The most distinctive residue of this site was a phenylalanine, set between two glycines on a target loop and contacted by all three binding loops (CDRs) of the starting nanobody. The target was a DUF1905 domain-containing protein from Alphaproteobacteria.

Target sequence: MTGTYRFASTIWRYPGEAAWRFVTLPEPISREIQLFHPRRAGFGSVKVTAAIGGSEWRTSLFPDKKTGRYLLPIKADVRKKEHLEDGAELEVSLVVPCD

Starting nanobody: QVQLVESGGGLVQAGGSLRLSCAASERISSFIIIGWFRQAPGKEREFVAAILTFGGRTDYADSVKGRFTISRDNNKNTISLQMNSLKPEDTAVYYCAAQDYGFSPSRPEFYDHWGQGTQVTVSS

A model of the two together, with the target as the first chain:
């Protein structure tokens, strides 16, 4: 069962020495993914295809245990191509593949 | 071009310890997952340990849990594997590997970059 999700969110920087940036999925979308896409990879991750602007790439969602919401990592090359600064609001499309 | 270089391998008596290090040509934060795999003669490459580069969560193969510790070096751009209470069955070539986007930590086909390996030999 393939899931398709679209939402607006804000890019933020993970605290500490790590240079990773994330978008946090809205709670309702995170809950739907938990309910309808139970397959997990390691670290509780969920495979997805993500799209922002003109970029589309395969990656994983990682659970945030504090909030129960998923985090979508945004690698530096995507941020540079799409001109995404910390705090930018953006629209994200996700495809969660069947099986 | 990403390069990963392992060091710290060698010969050690059973019950002993070794510390492996993995140095990367890019910042460790350029990868979501860094892991260690090993391959003994005549066996398939198997997962040993992995770490998320953000948040520091770790995962271990059952066969090494409690004996091996994967960690980041605060002052270096390296990931280390501390191997304690070594057994002859730990004898293998140990490989460092990295995933750019982060999928399953235990599946070698999801790792984008691999080191050349370092030999660990545990004598009985």
């Amino acid at each position: 069962m393939t899931g398709t999700y679209r939402f607006a969110s804000t890019i933020w920087r993970y605290p500490g020495e790590a240079a990773w940036r994330f978008v946090t999925l809205p709670e309702p979308i995170s809950r739907e993914i938990q309910l309808f896409h139970p397959r997990r990879a390691g670290f509780g991750s969920v495979k997805v295809t993500a799209a922002i602007g003109g970029s589309e790439w395969r990656t994983s969602l990682f659970p945030d245990k504090k909030t129960g919401r998923y985090l979508l990592p945004i690698k530096a090359d995507v941020r540079k191509k799409e001109h995404l600064e910390d705090g930018a609001e953006l629209e994200v499309s996700l495809v969660v593949p069947c099986d | 071009q990403v390069q990963l270089v392992e060091s710290g391998g060698g010969l050690v008596q059973a019950g002993g310890s070794l510390r492996l290090s993995c140095a990367a040509s890019e910042r460790i934060s350029s990868f979501i997952i860094i892991g260690w795999f090993r391959q003994a003669p005549g066996k398939e490459r198997e997962f040993v340990a992995a770490i998320l580069t953000f948040g520091g969560r770790t995962d271990y193969a059952d066969s090494v849990k409690g004996r091996f510790t994967i960690s980041r070096d605060n002052n270096k751009n390296t990931i280390s594997l501390q191997m304690n209470s070594l057994k002859p069955e730990d004898t293998a070539v140990y490989y460092c590997a990295a995933q750019d986007y982060g999928f399953s930590p235990s599946r070698p086909e999801f790792y984008d970059h691999w080191g050349q390996g370092t030999q660990v030999t545990v004598s009985s």

Numbering runs sequentially along each chain, not by an antibody scheme. Besides that phenylalanine, Phe43, the target offered an aromatic patch (Tyr14, Trp20, Phe22, Phe62) and basic side chains (Lys47, Arg58, Lys75).

Structures and outcomes were computed rather than measured, each binding change reflecting how a structure prediction model scored the variant's interface. Every trial was built on and compared with the reference, the best design up to that point.

## Trial 1: position 105

In CDR3, p.Pro105Glu gave a predicted gain and became the reference. Proline had rested against target Gly42 and Phe43. Glutamate kept the Phe43 contact and hydrogen-bonded to its backbone, which proline's side chain cannot do. Binder Gly102 and Phe103 also gained backbone bonds to Gly42, suggesting a closer fit between the loops.

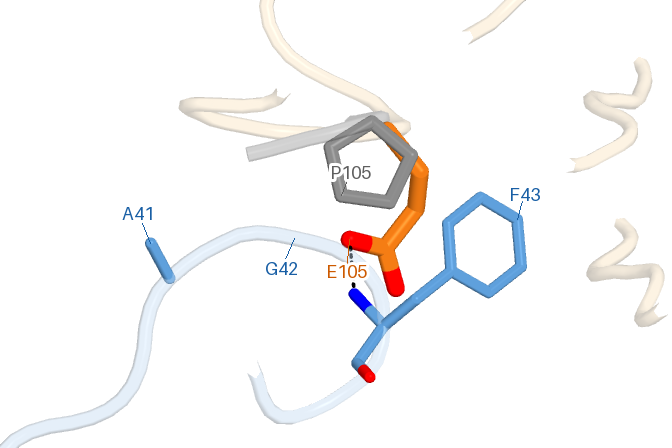
The p.Pro105Glu mutation beside target Gly42 and Phe43, with the old side chain gray, the new one orange and target residues blue. Here and below, any dashes link polar atoms that lie close in one sampled model; the discussion ignores those that don't recur across predictions.

## Trial 2: position 54

With p.Phe54Lys in CDR2, predicted binding was far weaker, and the reference stood. Phenylalanine had nestled among target Tyr14, Trp20, Phe22 and Phe62; the lysine variant could not be placed reliably. Burying a charge among those rings was probably too costly.

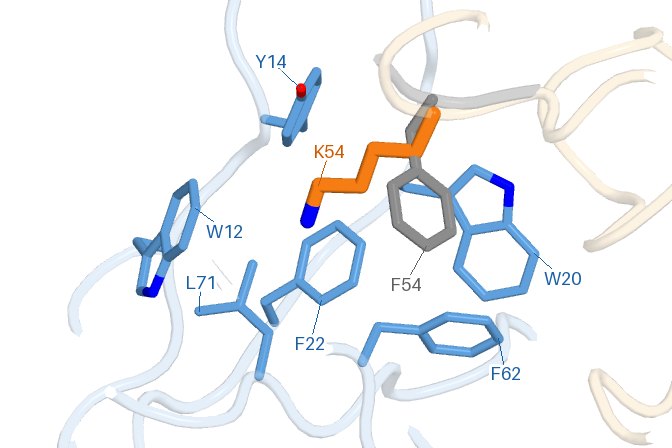
The p.Phe54Lys variant laid onto the earlier pose, with target Tyr14, Trp20, Phe22 and Phe62.

## Trial 3: position 103

The CDR3 mutation p.Phe103Arg was computed to be unfavorable and was dropped. The ring had lain across target Lys47, Arg58 and Thr59, whereas arginine only grazed Gly42. Binder Tyr101 and Gly102 lost hydrogen bonds too. An added positive charge may have been unwelcome on this basic surface.

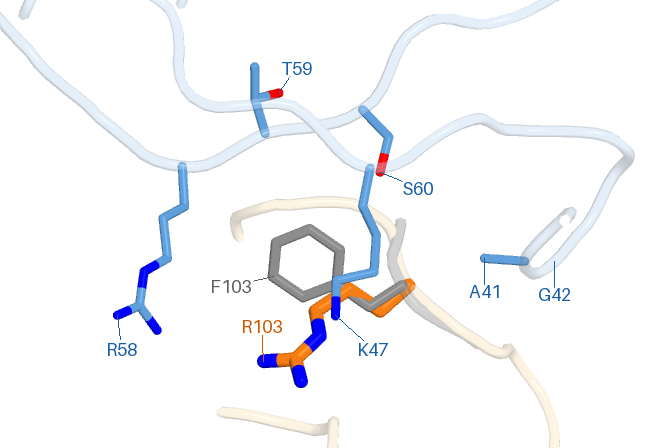
The p.Phe103Arg mutation near target Gly42, Lys47, Arg58 and Thr59.

## Trial 4: position 52

In CDR2, p.Leu52Ile was expected to hurt and was not kept. Both isomers touched target Phe43 and Phe62, but binder Gly102 and Glu105 lost their hydrogen bonds to the Phe43 loop, while Tyr101 picked up target Trp57. Branching nearer the backbone may have nudged that loop out of position.

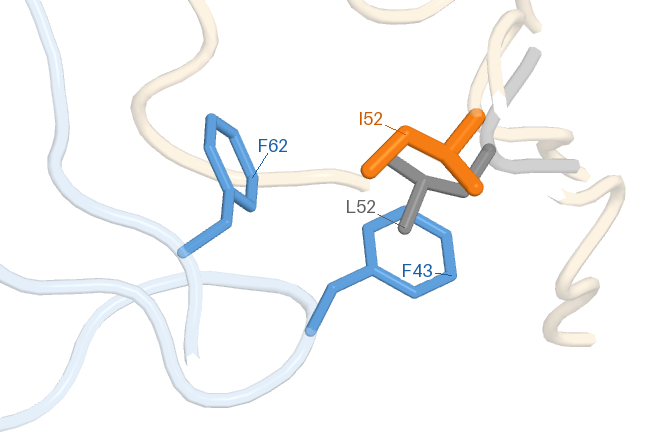
The p.Leu52Ile mutation with target Phe43 and Phe62.

## Trial 5: positions 32, 99, 103 and 104

The combination p.Ile32Leu/p.Gln99Asp/p.Phe103Arg/p.Ser104Asp was superior by the score, and all four mutations were carried forward. In CDR1, leucine kept isoleucine's contacts with target Trp20, Phe62 and Pro73. In CDR3, position 99 still had no steady partner, and Arg103 retained only Arg58 of the ring's packing partners. Asp104 formed a salt bridge with target Lys47, where serine had merely brushed Gly42.

Since Arg103 alone had been a predicted loss, its companions presumably compensated. The new bridge was a plausible cause, but was never isolated.

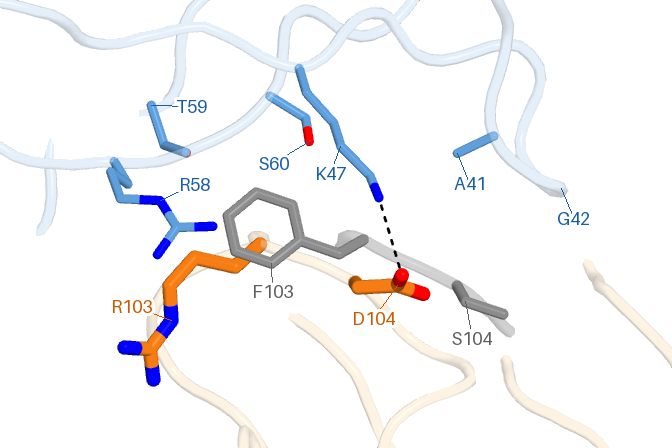
The p.Phe103Arg/p.Ser104Asp mutations with target Lys47, Arg58 and Thr59.

## Trial 6: position 105

The CDR3 reversion p.Glu105Pro brought a predicted loss, so glutamate stayed. Proline lay against target Gly42 and Phe43 again, but gave up glutamate's hydrogen bond, by then made to the Gly42 backbone. Despite new contacts in CDR2, the result agreed with trial 1, suggesting that bonding to this loop's backbone mattered.

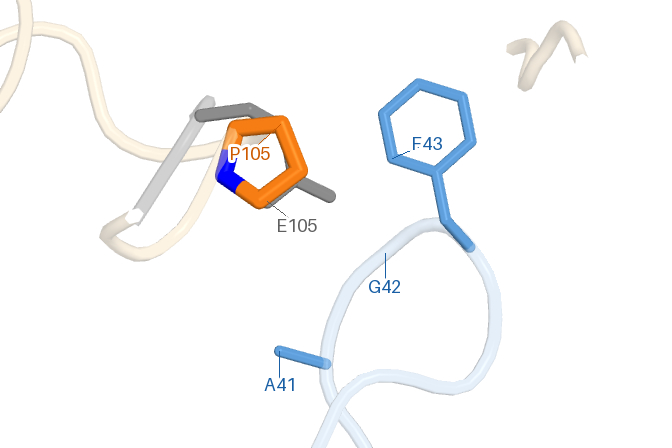
The p.Glu105Pro mutation beside target Gly42 and Phe43.

## Trial 7: position 59

After p.Asp59Ser in CDR2, predicted binding was about the same, and the reference was retained. Serine touched target Gly42 and Phe43 just as aspartate had. With no salt bridge to lose, the charge seemed dispensable.

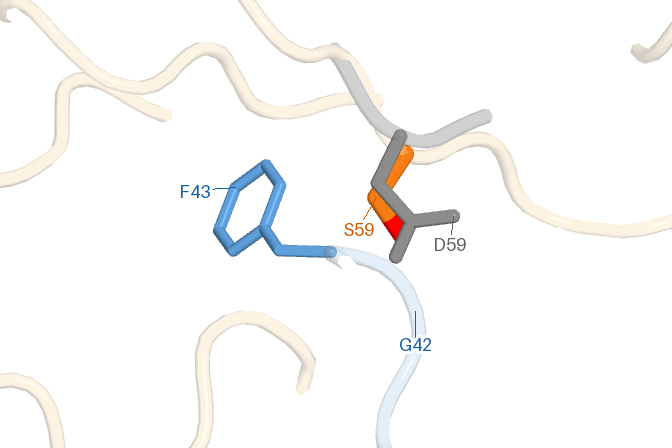
The p.Asp59Ser mutation next to target Gly42 and Phe43.

## Trial 8: positions 29, 52, 102 and 104

Spanning all three CDRs, p.Ser29Ala/p.Leu52Val/p.Gly102Arg/p.Asp104Glu was far inferior by the score and was discarded. No dependable pose emerged. Previously, binder Ser29 had engaged target Glu17, Ala18 and Ala19, Leu52 had touched Phe43 and Phe62, Gly102 had bonded to Ser60, and Asp104 had paired with Lys47. Arginine could have crowded the close backbone approach at 102, but no single mutation could be blamed.

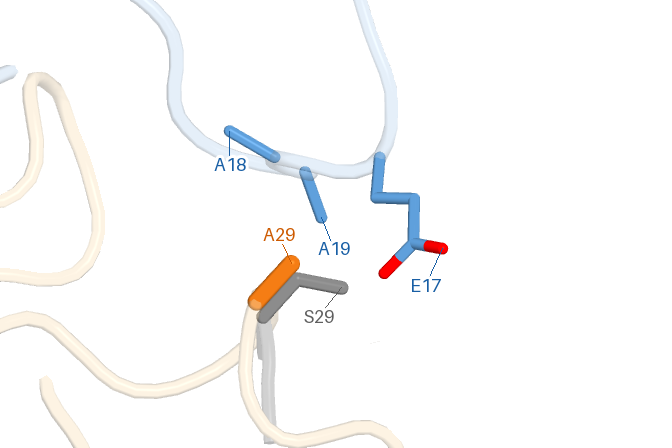
The p.Ser29Ala mutation, with the variant laid onto the earlier pose, near target Glu17, Ala18 and Ala19.

## Trial 9: position 101

In CDR3, p.Tyr101Asp was expected to help, and it entered the reference. Tyrosine had leaned on target Lys75 and hydrogen-bonded to it. Aspartate made a salt bridge instead, while preserving the backbone bond to Thr59. Charge pairing apparently suited this lysine better than a large ring did. Binder Ser29 and Asp100 also gained packing against target Glu17 and Trp20, respectively.

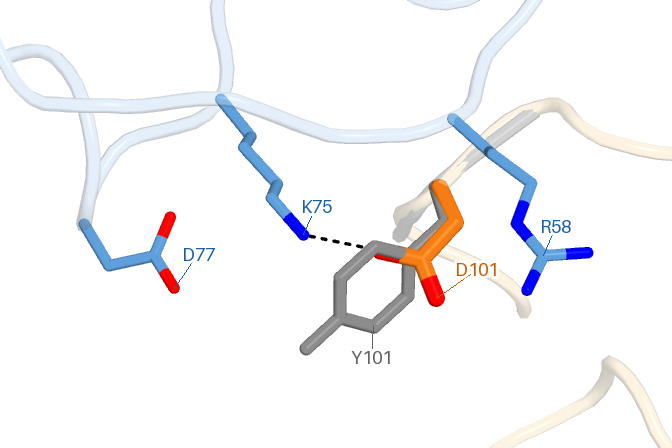
The p.Tyr101Asp mutation with target Arg58, Lys75 and Asp77.

## Trial 10: position 32

A large predicted loss followed p.Leu32Thr in CDR1, so leucine remained. It had sat against target Trp20 and Pro73, whereas the threonine variant found no convincing pose. Smaller and more polar, threonine probably covered that hydrophobic surface poorly.

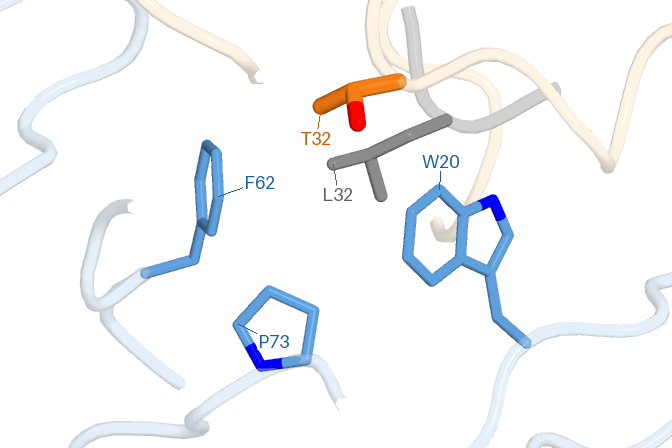
The p.Leu32Thr mutation with target Trp20, Phe62 and Pro73.

## Trial 11: positions 27, 30, 33 and 104

The set p.Arg27His/p.Ser30Asp/p.Ile33Gly/p.Asp104Tyr was computed to be strongly unfavorable and was rejected. In CDR1, His27 lost arginine's salt bridge to target Glu17, Asp30 preserved the backbone bond to Trp20, and Gly33 gave up isoleucine's contact with Phe43. In CDR3, Tyr104 traded the Lys47 bridge for packing against Gly42, Phe43 and Phe62. Framework Arg72 also lost its bridge to Glu17. The new packing apparently could not offset these losses, whose separate costs were unknown.

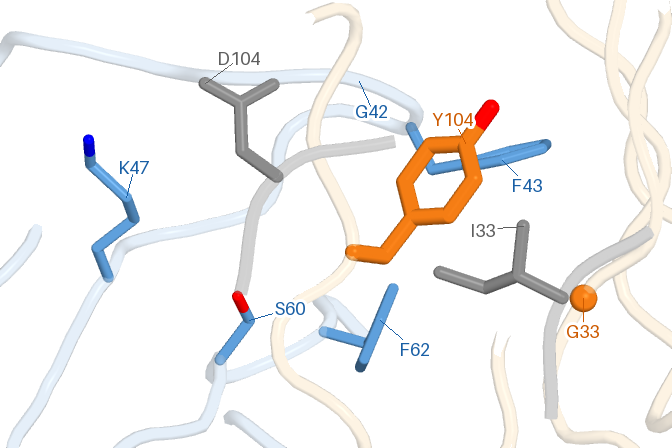
The p.Asp104Tyr/p.Ile33Gly mutations with target Gly42, Phe43, Lys47 and Phe62.

## Trial 12: position 103

Predicted binding was weaker with p.Arg103Asn in CDR3, and arginine was kept. Asparagine removed a like-charge pairing with target Arg58, still packed against it, and added a hydrogen bond to the Thr59 backbone. These local changes did not explain the outcome, although binder Ser29 and Arg57 lost packing with target Glu17 and Lys65 elsewhere.

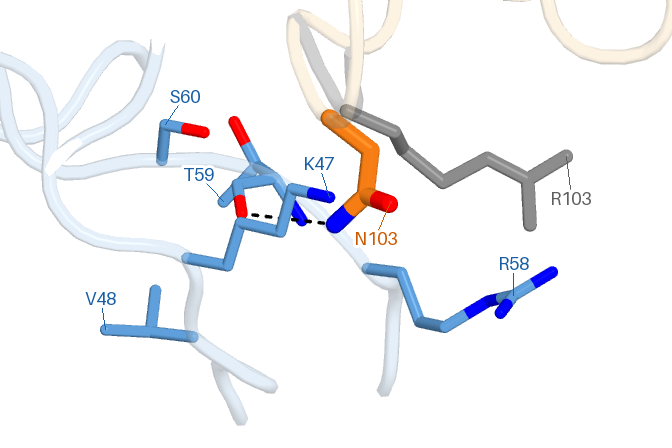
The p.Arg103Asn mutation near target Arg58, Thr59 and Ser60.

## Trial 13: position 51

The CDR2 mutation p.Ile51Met was neutral by the score and was not adopted. Both side chains only skimmed target Phe43, so little was probably at stake. The bridge from binder Arg72 to target Glu17 disappeared without evident cost.

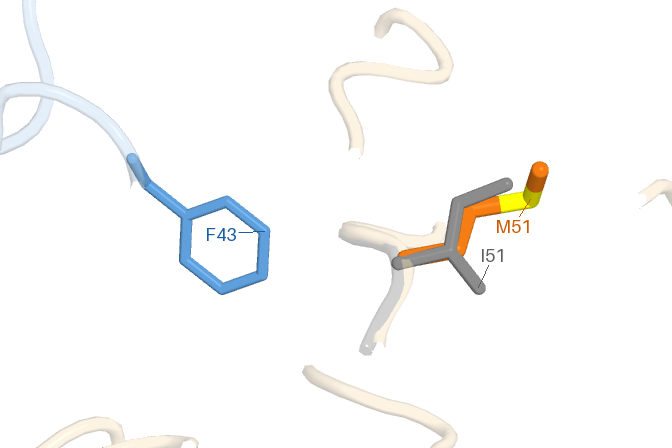
The p.Ile51Met mutation near target Phe43.

## Trial 14: positions 27, 54, 59 and 100

Together, p.Arg27Lys/p.Phe54Met/p.Asp59Thr/p.Asp100Asn left predicted binding essentially unchanged, and the reference stood. In CDR1, Lys27 preserved the bridge to target Glu17. In CDR2, Met54 kept Tyr14 and Phe22 but exchanged Phe62 for Ala18, while Thr59 added a hydrogen bond to the Gly42 backbone. In CDR3, Asn100 still touched Trp20. Alongside trial 2, this suggested that position 54 needed hydrophobic bulk more than a ring, though opposing effects could have cancelled.

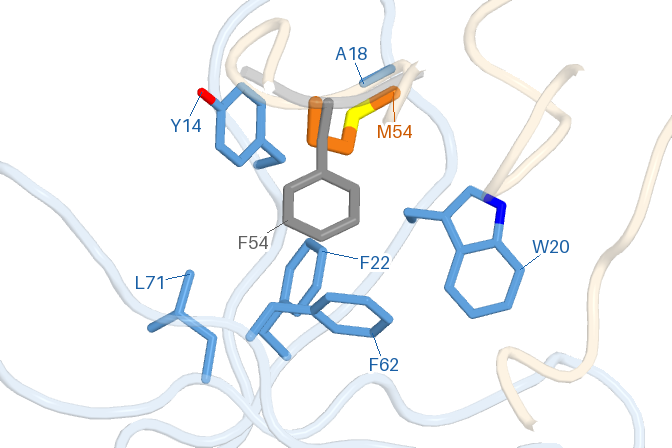
The p.Phe54Met mutation among target Tyr14, Ala18, Phe22 and Phe62.

## Trial 15: position 32

In CDR1, p.Leu32Met was expected to hurt greatly and was set aside. Methionine kept leucine's contacts with target Trp20 and Pro73 and even reached Phe62, so its own contacts did not explain the result. Nearby, binder Ser30 lost its backbone bond to Trp20 and Ser29 its packing on Glu17. The longer, unbranched chain may have displaced CDR1.

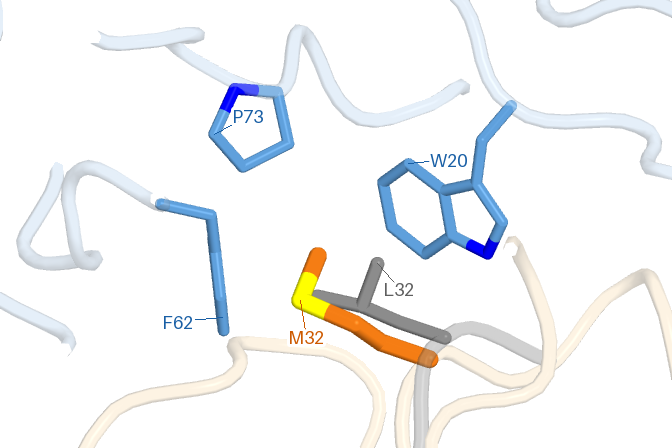
The p.Leu32Met mutation against target Trp20, Phe62 and Pro73.

## Trial 16: position 33

With p.Ile33Leu in CDR1, predicted binding hardly moved, and the reference was unchanged. Isoleucine had packed against target Phe43, while leucine made only glancing contact. Several other binder residues surrounded that ring, perhaps making this contact less important.

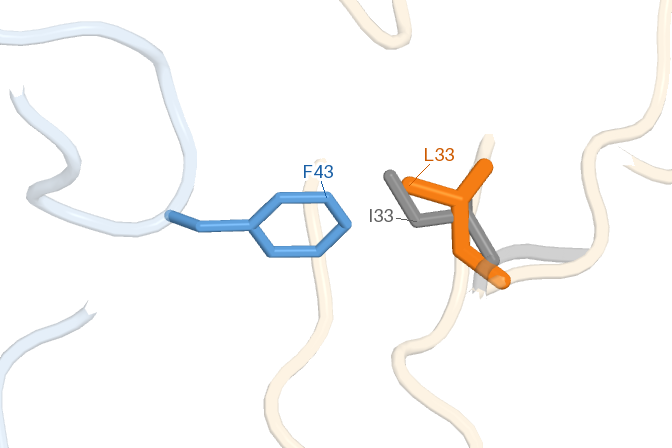
The p.Ile33Leu mutation beside target Phe43.

## What the target wants

The best design was the reference from trial 9, carrying p.Ile32Leu/p.Gln99Asp/p.Tyr101Asp/p.Phe103Arg/p.Ser104Asp/p.Pro105Glu. Its modelled interface was confident, and its predicted binding was far stronger than the starting nanobody's.

Final sequence: QVQLVESGGGLVQAGGSLRLSCAASERISSFLIIGWFRQAPGKEREFVAAILTFGGRTDYADSVKGRFTISRDNNKNTISLQMNSLKPEDTAVYYCAADDDGRDESRPEFYDHWGQGTQVTVSS

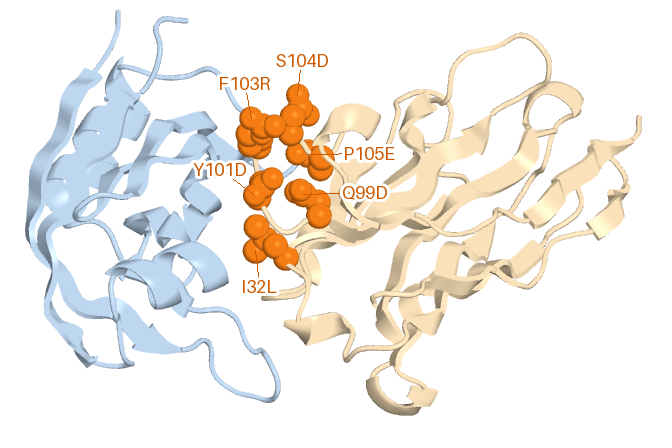
The whole final complex, with the target pale blue, the binder pale orange and side chains that differ from the start as orange spheres.

The predictions favored well-fitted hydrophobic side chains over the target's aromatic surface: leucine at binder position 32 against Trp20 and Pro73, leucine at 52 against Phe43 and Phe62, and phenylalanine, or possibly methionine, at 54 against Tyr14 and Phe22.

In CDR3 they favored acidic residues: Asp101 for target Lys75, Glu105 for the backbone around Phe43 and, on less direct evidence, Asp104 for Lys47. Binder Gly102 bonded to target Ser60, and a basic residue at 27 paired with Glu17, though neither position was tested alone. Position 103 depended on context, with arginine inferior to phenylalanine early on but superior to asparagine later. Positions 33, 51 and 59 tolerated modest substitutions.

The predictions argued against lysine at 54, proline at 105, isoleucine at 52, and threonine or methionine at 32. At 32 and 52, hydrophobicity alone was not enough, and shape appeared to matter even when the same target residues were touched.